Researcher: The target is an anaerobic regulatory protein from Mucilaginibacter.

Target sequence: MKTLELAIAKHPFFDDLPEEDIRSIAGQANIVNFKEGDVLFKEGDDADKFYLIIKGKVALETYTPGRGVINIQTVEDGEMLGWSWLVAPYKYRFAAKVITKTEMIVINGTQLRADCEKKPVLGYEMMKRMVRAIALRLEQTRLMLMDIYGKRYKKIDHGGYYL

Starting minibinder: MKLSKEELEEIYDLQMELQTLASEIAYEEENGDPFDDDDEEEYDAKIRRALRIADKILSIIYRNA

Predicted starting complex, target first:
């Protein structure tokens, strides 16, 4: 319990979250260790858990007709493993496979969602953190795409491709 | 920051499409045949589409910031 609360408090996703909210989340969370090759969830599964990586590496994967399984994202220390638990229809859109031995905070996503609805201040804090994590990852993806684009399509003097 | 339920669902769907498309682009960039001219226009179109999706998501996020 104190160990779990400390682990939650130290995770970057929960930075500066009030101690009362940390305790509430800890009541529906566990620290779980996974081995290389473990499958956490598959595409289409009910998204009833919110996973946060303490230390390790997890691959998000999808099946593509004609190409097979592709790696969508590699998720590492201090990152959240998707947010399908929060958005209807609450189904995982990708599969998750553990790449290296990984320690995670695993939270009951159904209960966390319900708590956010009942406690608007908690809901706001969670939404803010979720959006920040999404925006940071999106900026990384955008930079990668712009680098690829620069090699294949010369930059033009119109503002349409430059933010 | 306040996003409506509809805005959050829109961002989620766009992000799922973007992540898949970006991964396809990265794979093709590493493994594509540089001598296949038909692939270049298709890949360029994919890249432009991915960038437009990214810009749309950011627009929704920052409009509500």
């Amino acid at each position: 319990m104190k160990t779990l609360e400390l682990a939650i408090a130290k995770h970057p996703f929960f930075d500066d979250l009030p101690e009362e909210d940390i305790r509430s989340i800890a009541g529906q969370a566990n620290i779980v260790n996974f081995k290389e090759g473990d499958v956490l969830f598959k595409e289409g599964d009910d998204a009833d858990k919110f996973y946060l990586i303490i230390k390790g590496k997890v691959a998000l994967e999808t099946y593509t007709p004609g190409r097979g399984v592709i790696n969508i994202q590699t998720v590492e220390d201090g990152e959240m493993l998707g947010w399908s638990w929060l958005v209807a229809p609450y189904k995982y859109r990708f599969a998750a496979k553990v790449i290296t031995k990984t320690e995670m905070i695993v939270i009951n996503g159904t209960q966390l969602r319900a708590d956010c609805e009942k406690k608007p201040v908690l809901g706001y804090e969670m939404m803010k953190r979720m959006v920040r994590a999404i925006a940071l990852r999106l900026e990384q993806t955008r930079l990668m795409l712009m680098d690829i684009y620069g090699k294949r399509y010369k930059k033009i003097d119109h503002g349409g491709y430059y933010l | 920051m306040k996003l409506s339920k509809e805005e959050l669902e829109e961002i989620y769907d766009l992000q799922m499409e973007l992540q898949t498309l970006a991964s396809e682009i990265a794979y093709e960039e590493e493994n594509g045949d540089p001598f296949d001219d038909d692939d270049e226009e298709e890949y360029d179109a994919k890249i432009r589409r991915a960038l437009r999706i990214a810009d749309k998501i950011l627009s929704i996020i920052y409009r509500n910031a």

Modeller: All structures and binding effects here are model predictions, so experiments might show something different.

Researcher: Is the binder swap Y12H a gain or a loss for binding?

Modeller: A predicted gain, so it becomes the parent. Like tyrosine, histidine lies against the target's W83, S84, V87 and R93 and hydrogen-bonds to S84. It adds a hydrogen bond to R93, which may outweigh the packing lost by the binder's L8.

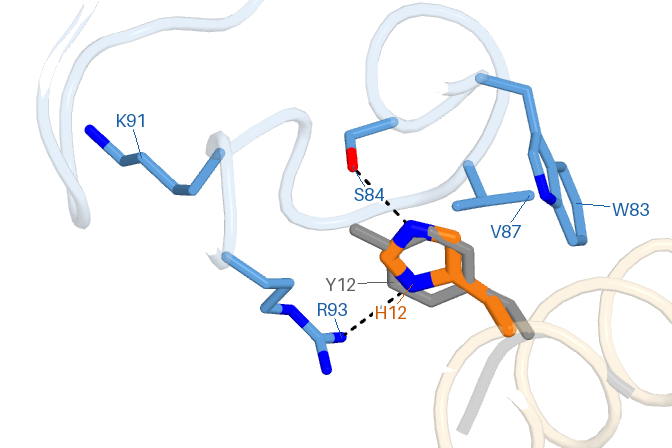
Y12H beside the target's W83, S84, V87 and R93, with the old side chain gray, the new one orange and target residues blue. The close-ups each come from a single predicted structure, whose polar contacts are dashed; the text follows the consensus of the predictions, so the two can differ.

Researcher: Will A22V, E24I and E40F let the binder engage more strongly?

Modeller: No, far less strongly in the prediction. The original residues only graze the target, and the mutant has no reliable pose, so its contacts can't explain the loss.

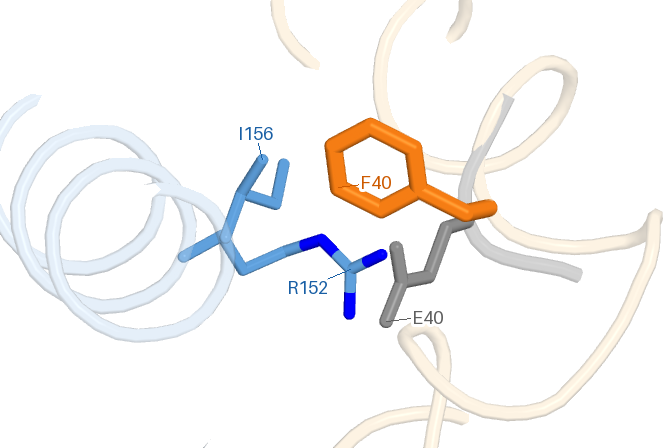
E40F near the target's R152 and I156, with the mutant laid onto the parent's pose.

Researcher: Does A22H help or hurt?

Modeller: It is predicted to hurt. Alanine skims the target's T141 and M144, while histidine presses on both and on L145. The binder's S23 loses a hydrogen bond to the target's I72 backbone, so the bulk may displace the first helix.

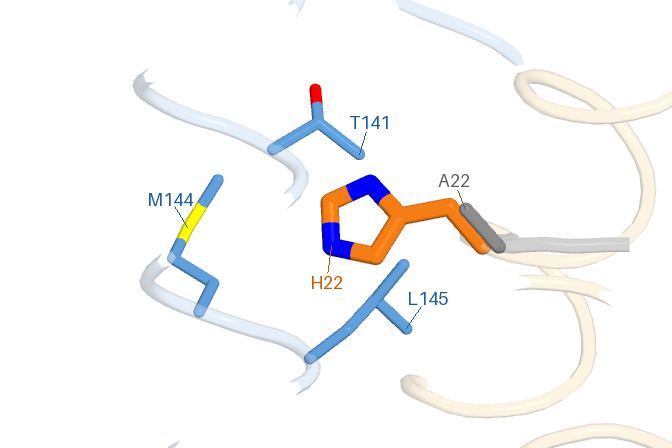
A22H with the target's T141, M144 and L145.

Researcher: Are T20I, E28D and I53L a gain or a loss?

Modeller: A computed gain, and all three carry forward. Isoleucine settles against the target's F94, a hydrophobic partner that threonine only brushes. D28 forms a salt bridge with the target's R67, where the parent's E28 has no steady contact. Position 53 makes no lasting contact either way. No single swap can take the credit.

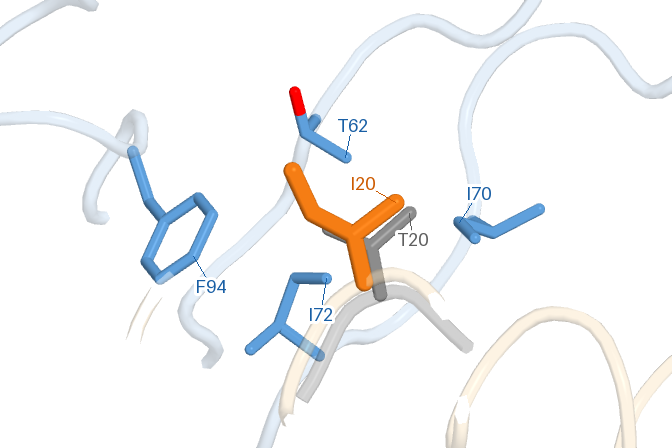
T20I near the target's I72 and F94.

Researcher: Will E9D, Q19N and A54Q strengthen binding?

Modeller: No, the model expects much weaker binding. D9 gains a salt bridge to the target's R93, and Q54 a hydrogen bond to its L138 backbone. But the shorter N19, though still bonded to the target's Q73, no longer reaches F94, and the binder's I20 loses F94 too. That lost packing may matter, although the swaps can't be separated.

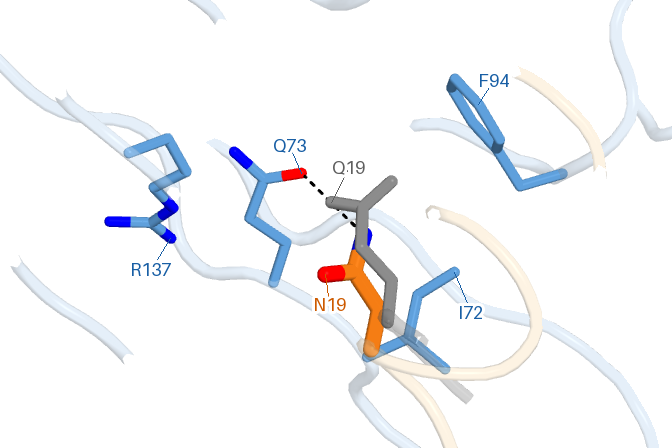
Q19N with the target's I72, Q73 and F94.

Researcher: Does S23D help or hurt?

Modeller: It hurts badly in the model. Serine hydrogen-bonds to the target's backbone at N71 and I72. Aspartate instead pairs with the target's R67 and touches I70, while the binder's E24, Y27 and D28 lose contacts with those residues. The new charge seems to compete with its neighbours.

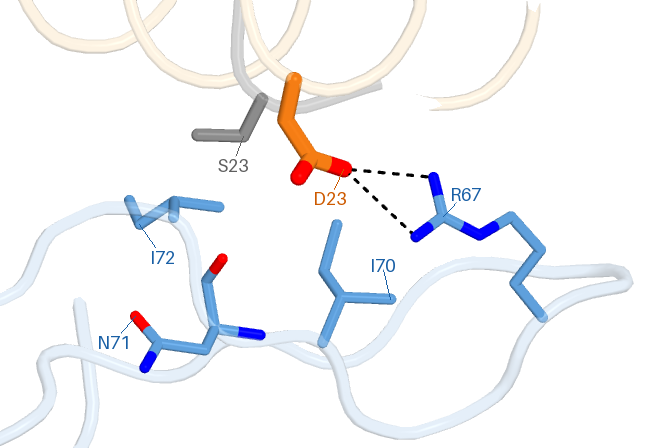
S23D among the target's R67, I70, N71 and I72.

Researcher: Is E29D a gain or a loss?

Modeller: Seemingly neither: a predicted wash, so the parent stays. Both acids rest on the target's I148. Aspartate adds a salt bridge to its K151, which apparently buys little.

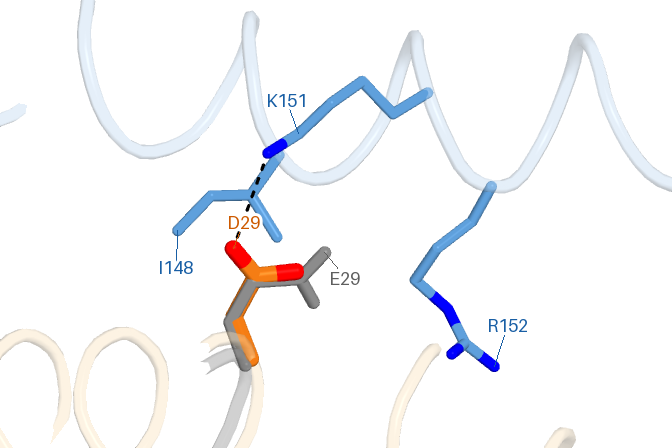
E29D beside the target's I148 and K151.

Researcher: Will E9Q with E29N make the binder hold more tightly?

Modeller: Yes, it is predicted to, and this mutant is the new parent. Q9 stays against the target's V87 and adds a hydrogen bond to the A88 backbone, which an amide can donate and a carboxylate cannot. N29 stays on the target's I148. Neutral side chains may suit these hydrophobic neighbours, but the gain belongs to the pair.

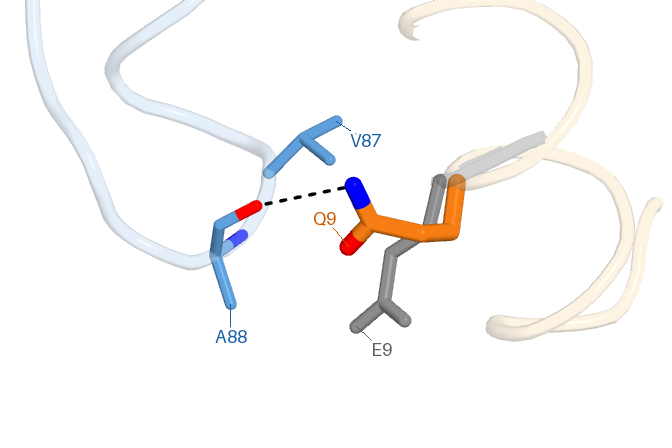
E9Q with the target's V87 and A88.

Researcher: Do M16V and A22V help or hurt?

Modeller: They hurt predicted binding severely. V16 keeps methionine's contacts with the target's R93 and F94. V22 touches its T141 and M144 as well as alanine's partner, L145. The binder's S23 loses both backbone hydrogen bonds, and E24 its salt bridge to the target's R67. As with histidine, crowding at 22 is a plausible cause.

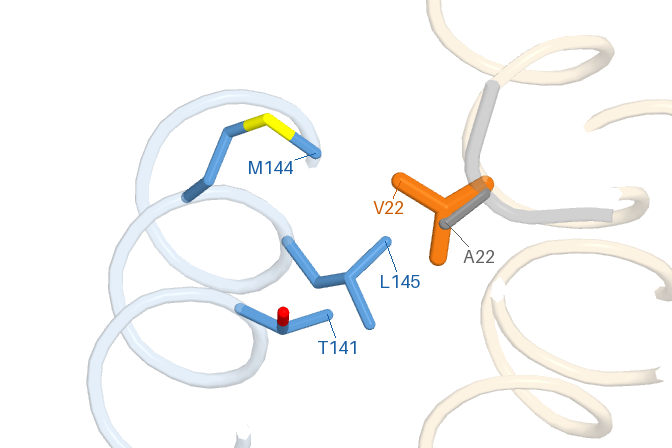
A22V against the target's T141, M144 and L145.

Researcher: Is E40F alone a gain or a loss?

Modeller: A large computed loss. Phenylalanine trades glutamate's salt bridge with the target's R152 for packing on R152 and I156. The binder's D44 also loses its bridge to R152, suggesting that this arginine needs acidic partners more than a ring.

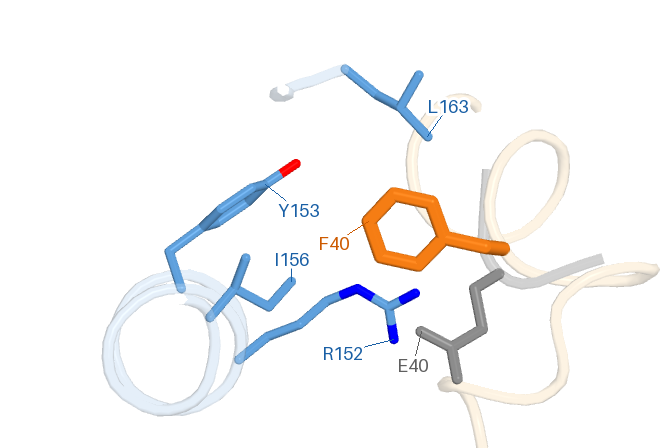
E40F near the target's R152 and I156.

Researcher: Will A26K together with E40F give stronger binding?

Modeller: No, the prediction is far weaker than for the parent. Lysine touches the target's M144 as alanine does, and both salt bridges to its R152 disappear again. E40F could account for this, so we learn little about A26K.

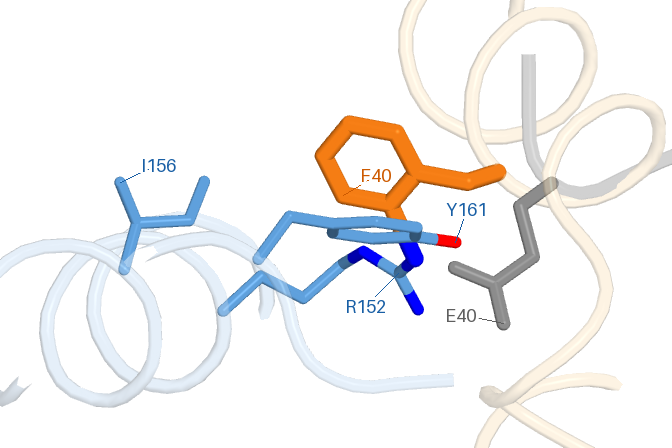
E40F with the target's R152 and I156, in the mutant that also carries A26K.

Researcher: Do I47L and A50Q help or hurt?

Modeller: They are expected to hurt greatly. In the parent, I47 sits on the target's Y149 and A50 on its L145. A long polar glutamine might fit that hydrophobic surface poorly, but the mutant's placement is too uncertain to show a cause.

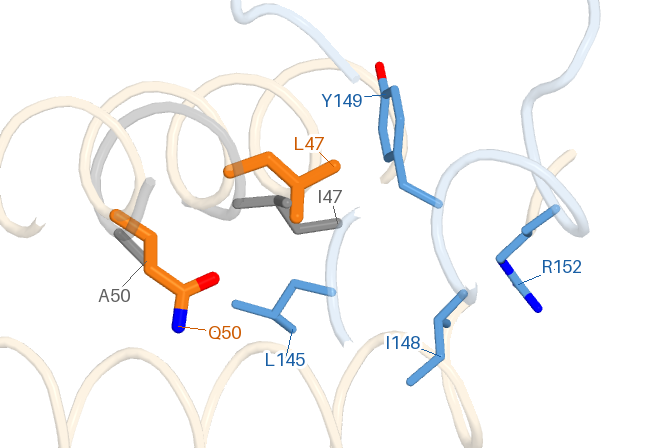
I47L and A50Q near the target's L145 and Y149.

Researcher: Is M16V by itself a gain or a loss?

Modeller: Neither, by the model, so the parent keeps methionine. Both side chains lie against the target's R93 and F94. This points to A22V, alone or in combination, as the trouble in the earlier pair.

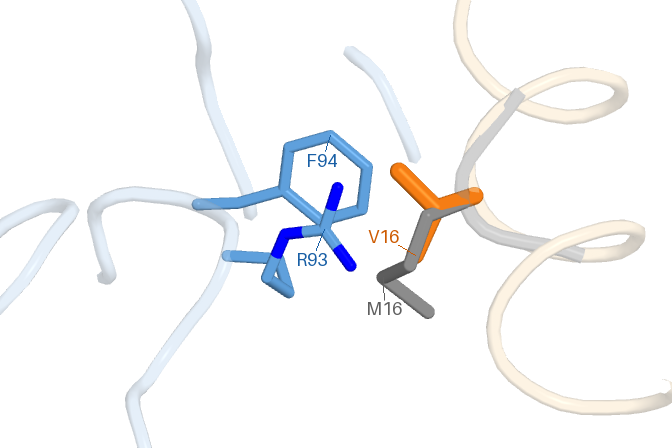
M16V beside the target's R93 and F94.

Researcher: Will L8Y, L51M and I61L tighten the interaction?

Modeller: No, it is modelled as much weaker. Y8 and M51 keep the leucines' contacts with the target's M127 and L145, respectively. L61 only grazes the target's V131 and A135, where isoleucine fits closely. The binder's M1 loses its hold on the target's Y124 and V131, and Q15 its hydrogen bond to W83. This end of the interface seems to loosen, though I can't say which swap is responsible.

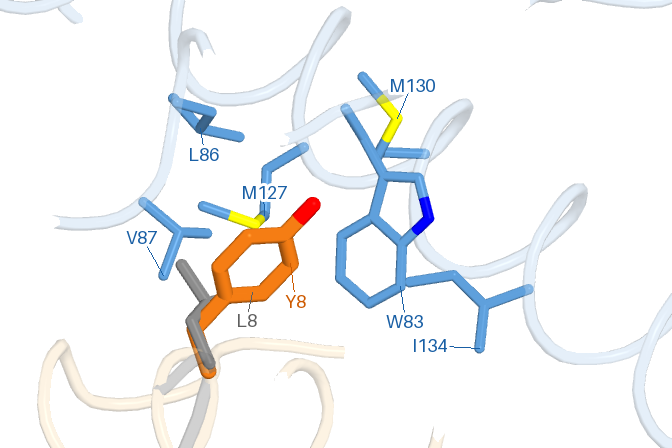
L8Y near the target's W83 and M127.

Researcher: Does S23G help or hurt?

Modeller: Neither, in the prediction, and serine stays. Glycine gives up the hydrogen bonds to the target's N71 and I72 backbone and hardly touches I70 and I72. Those bonds therefore look dispensable, and aspartate's penalty more likely comes from its charge or size.

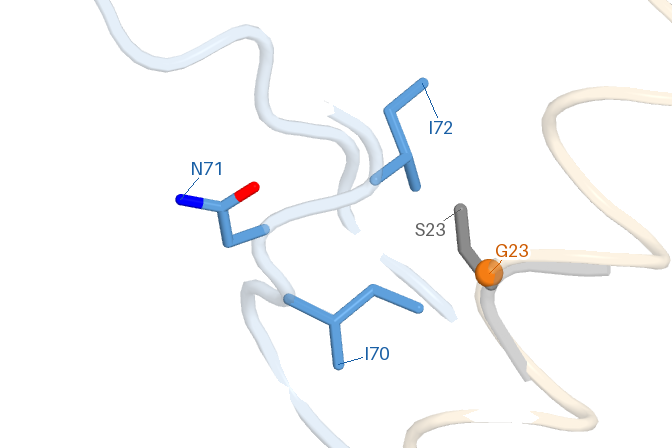
S23G with the target's I70, N71 and I72.

Researcher: Are K5E and E24D a gain or a loss?

Modeller: A predicted loss. Position 5 is barely in contact either way. D24 keeps the salt bridge to the target's R67 but lacks glutamate's packing on T64 and R67, and the binder's Y27 leaves the target's I70. Shorter reach may be the cause, though K5E could contribute.

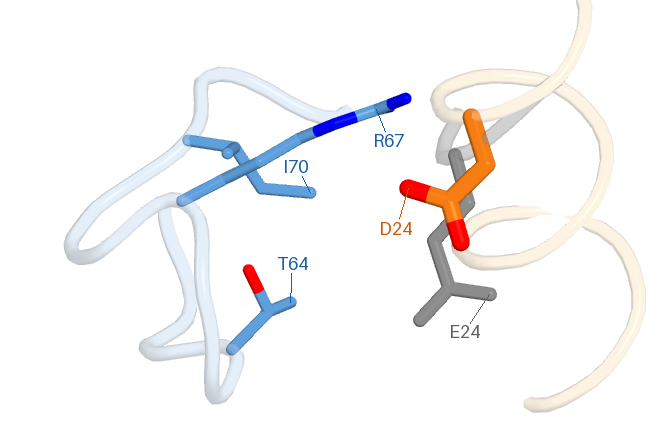
E24D with the target's T64, R67 and I70.

Researcher: Which design comes out best?

Modeller: The one carrying E9Q, Y12H, T20I, E28D, E29N and I53L. It is predicted to bind far better than the start, with a confidently modelled interface.

Final sequence: MKLSKEELQEIHDLQMELQILASEIAYDNENGDPFDDDDEEEYDAKIRRALRLADKILSIIYRNA

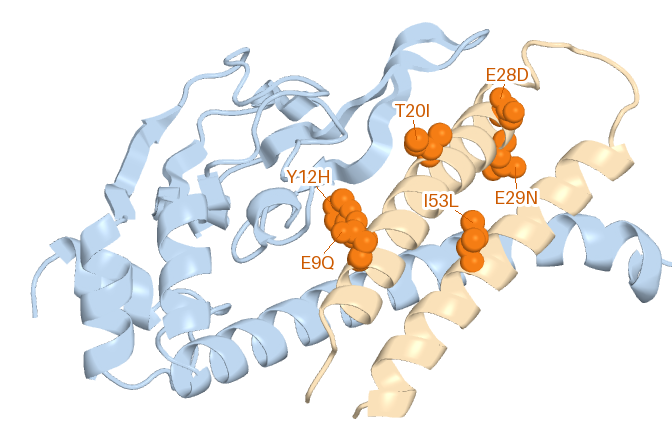
The final complex, with the target pale blue, the binder pale orange and side chains that differ from the start as orange spheres.

Researcher: What does this target want from a binder?

Modeller: The predictions favor histidine at binder position 12, by the target's W83 and S84, and a hydrophobic residue at 16, either methionine or valine. Q19 and I20 cover the target's F94, and neutral amides suit 9 and 29, though the evidence for these comes from combined swaps. On the second helix, I47, A50, L51 and I61 supply nonpolar packing, and both mutants altering that set fare poorly.

The favored charges are acids facing the target's arginines: E24 and D28 at R67, and E40 and D44 at R152. Small residues suit the middle of the first helix, with alanine at 22 and serine or glycine at 23. The predictions argue against bulk at 22, aspartate at 23 and phenylalanine at 40, each of which makes new contacts while disturbing its neighbours' existing ones.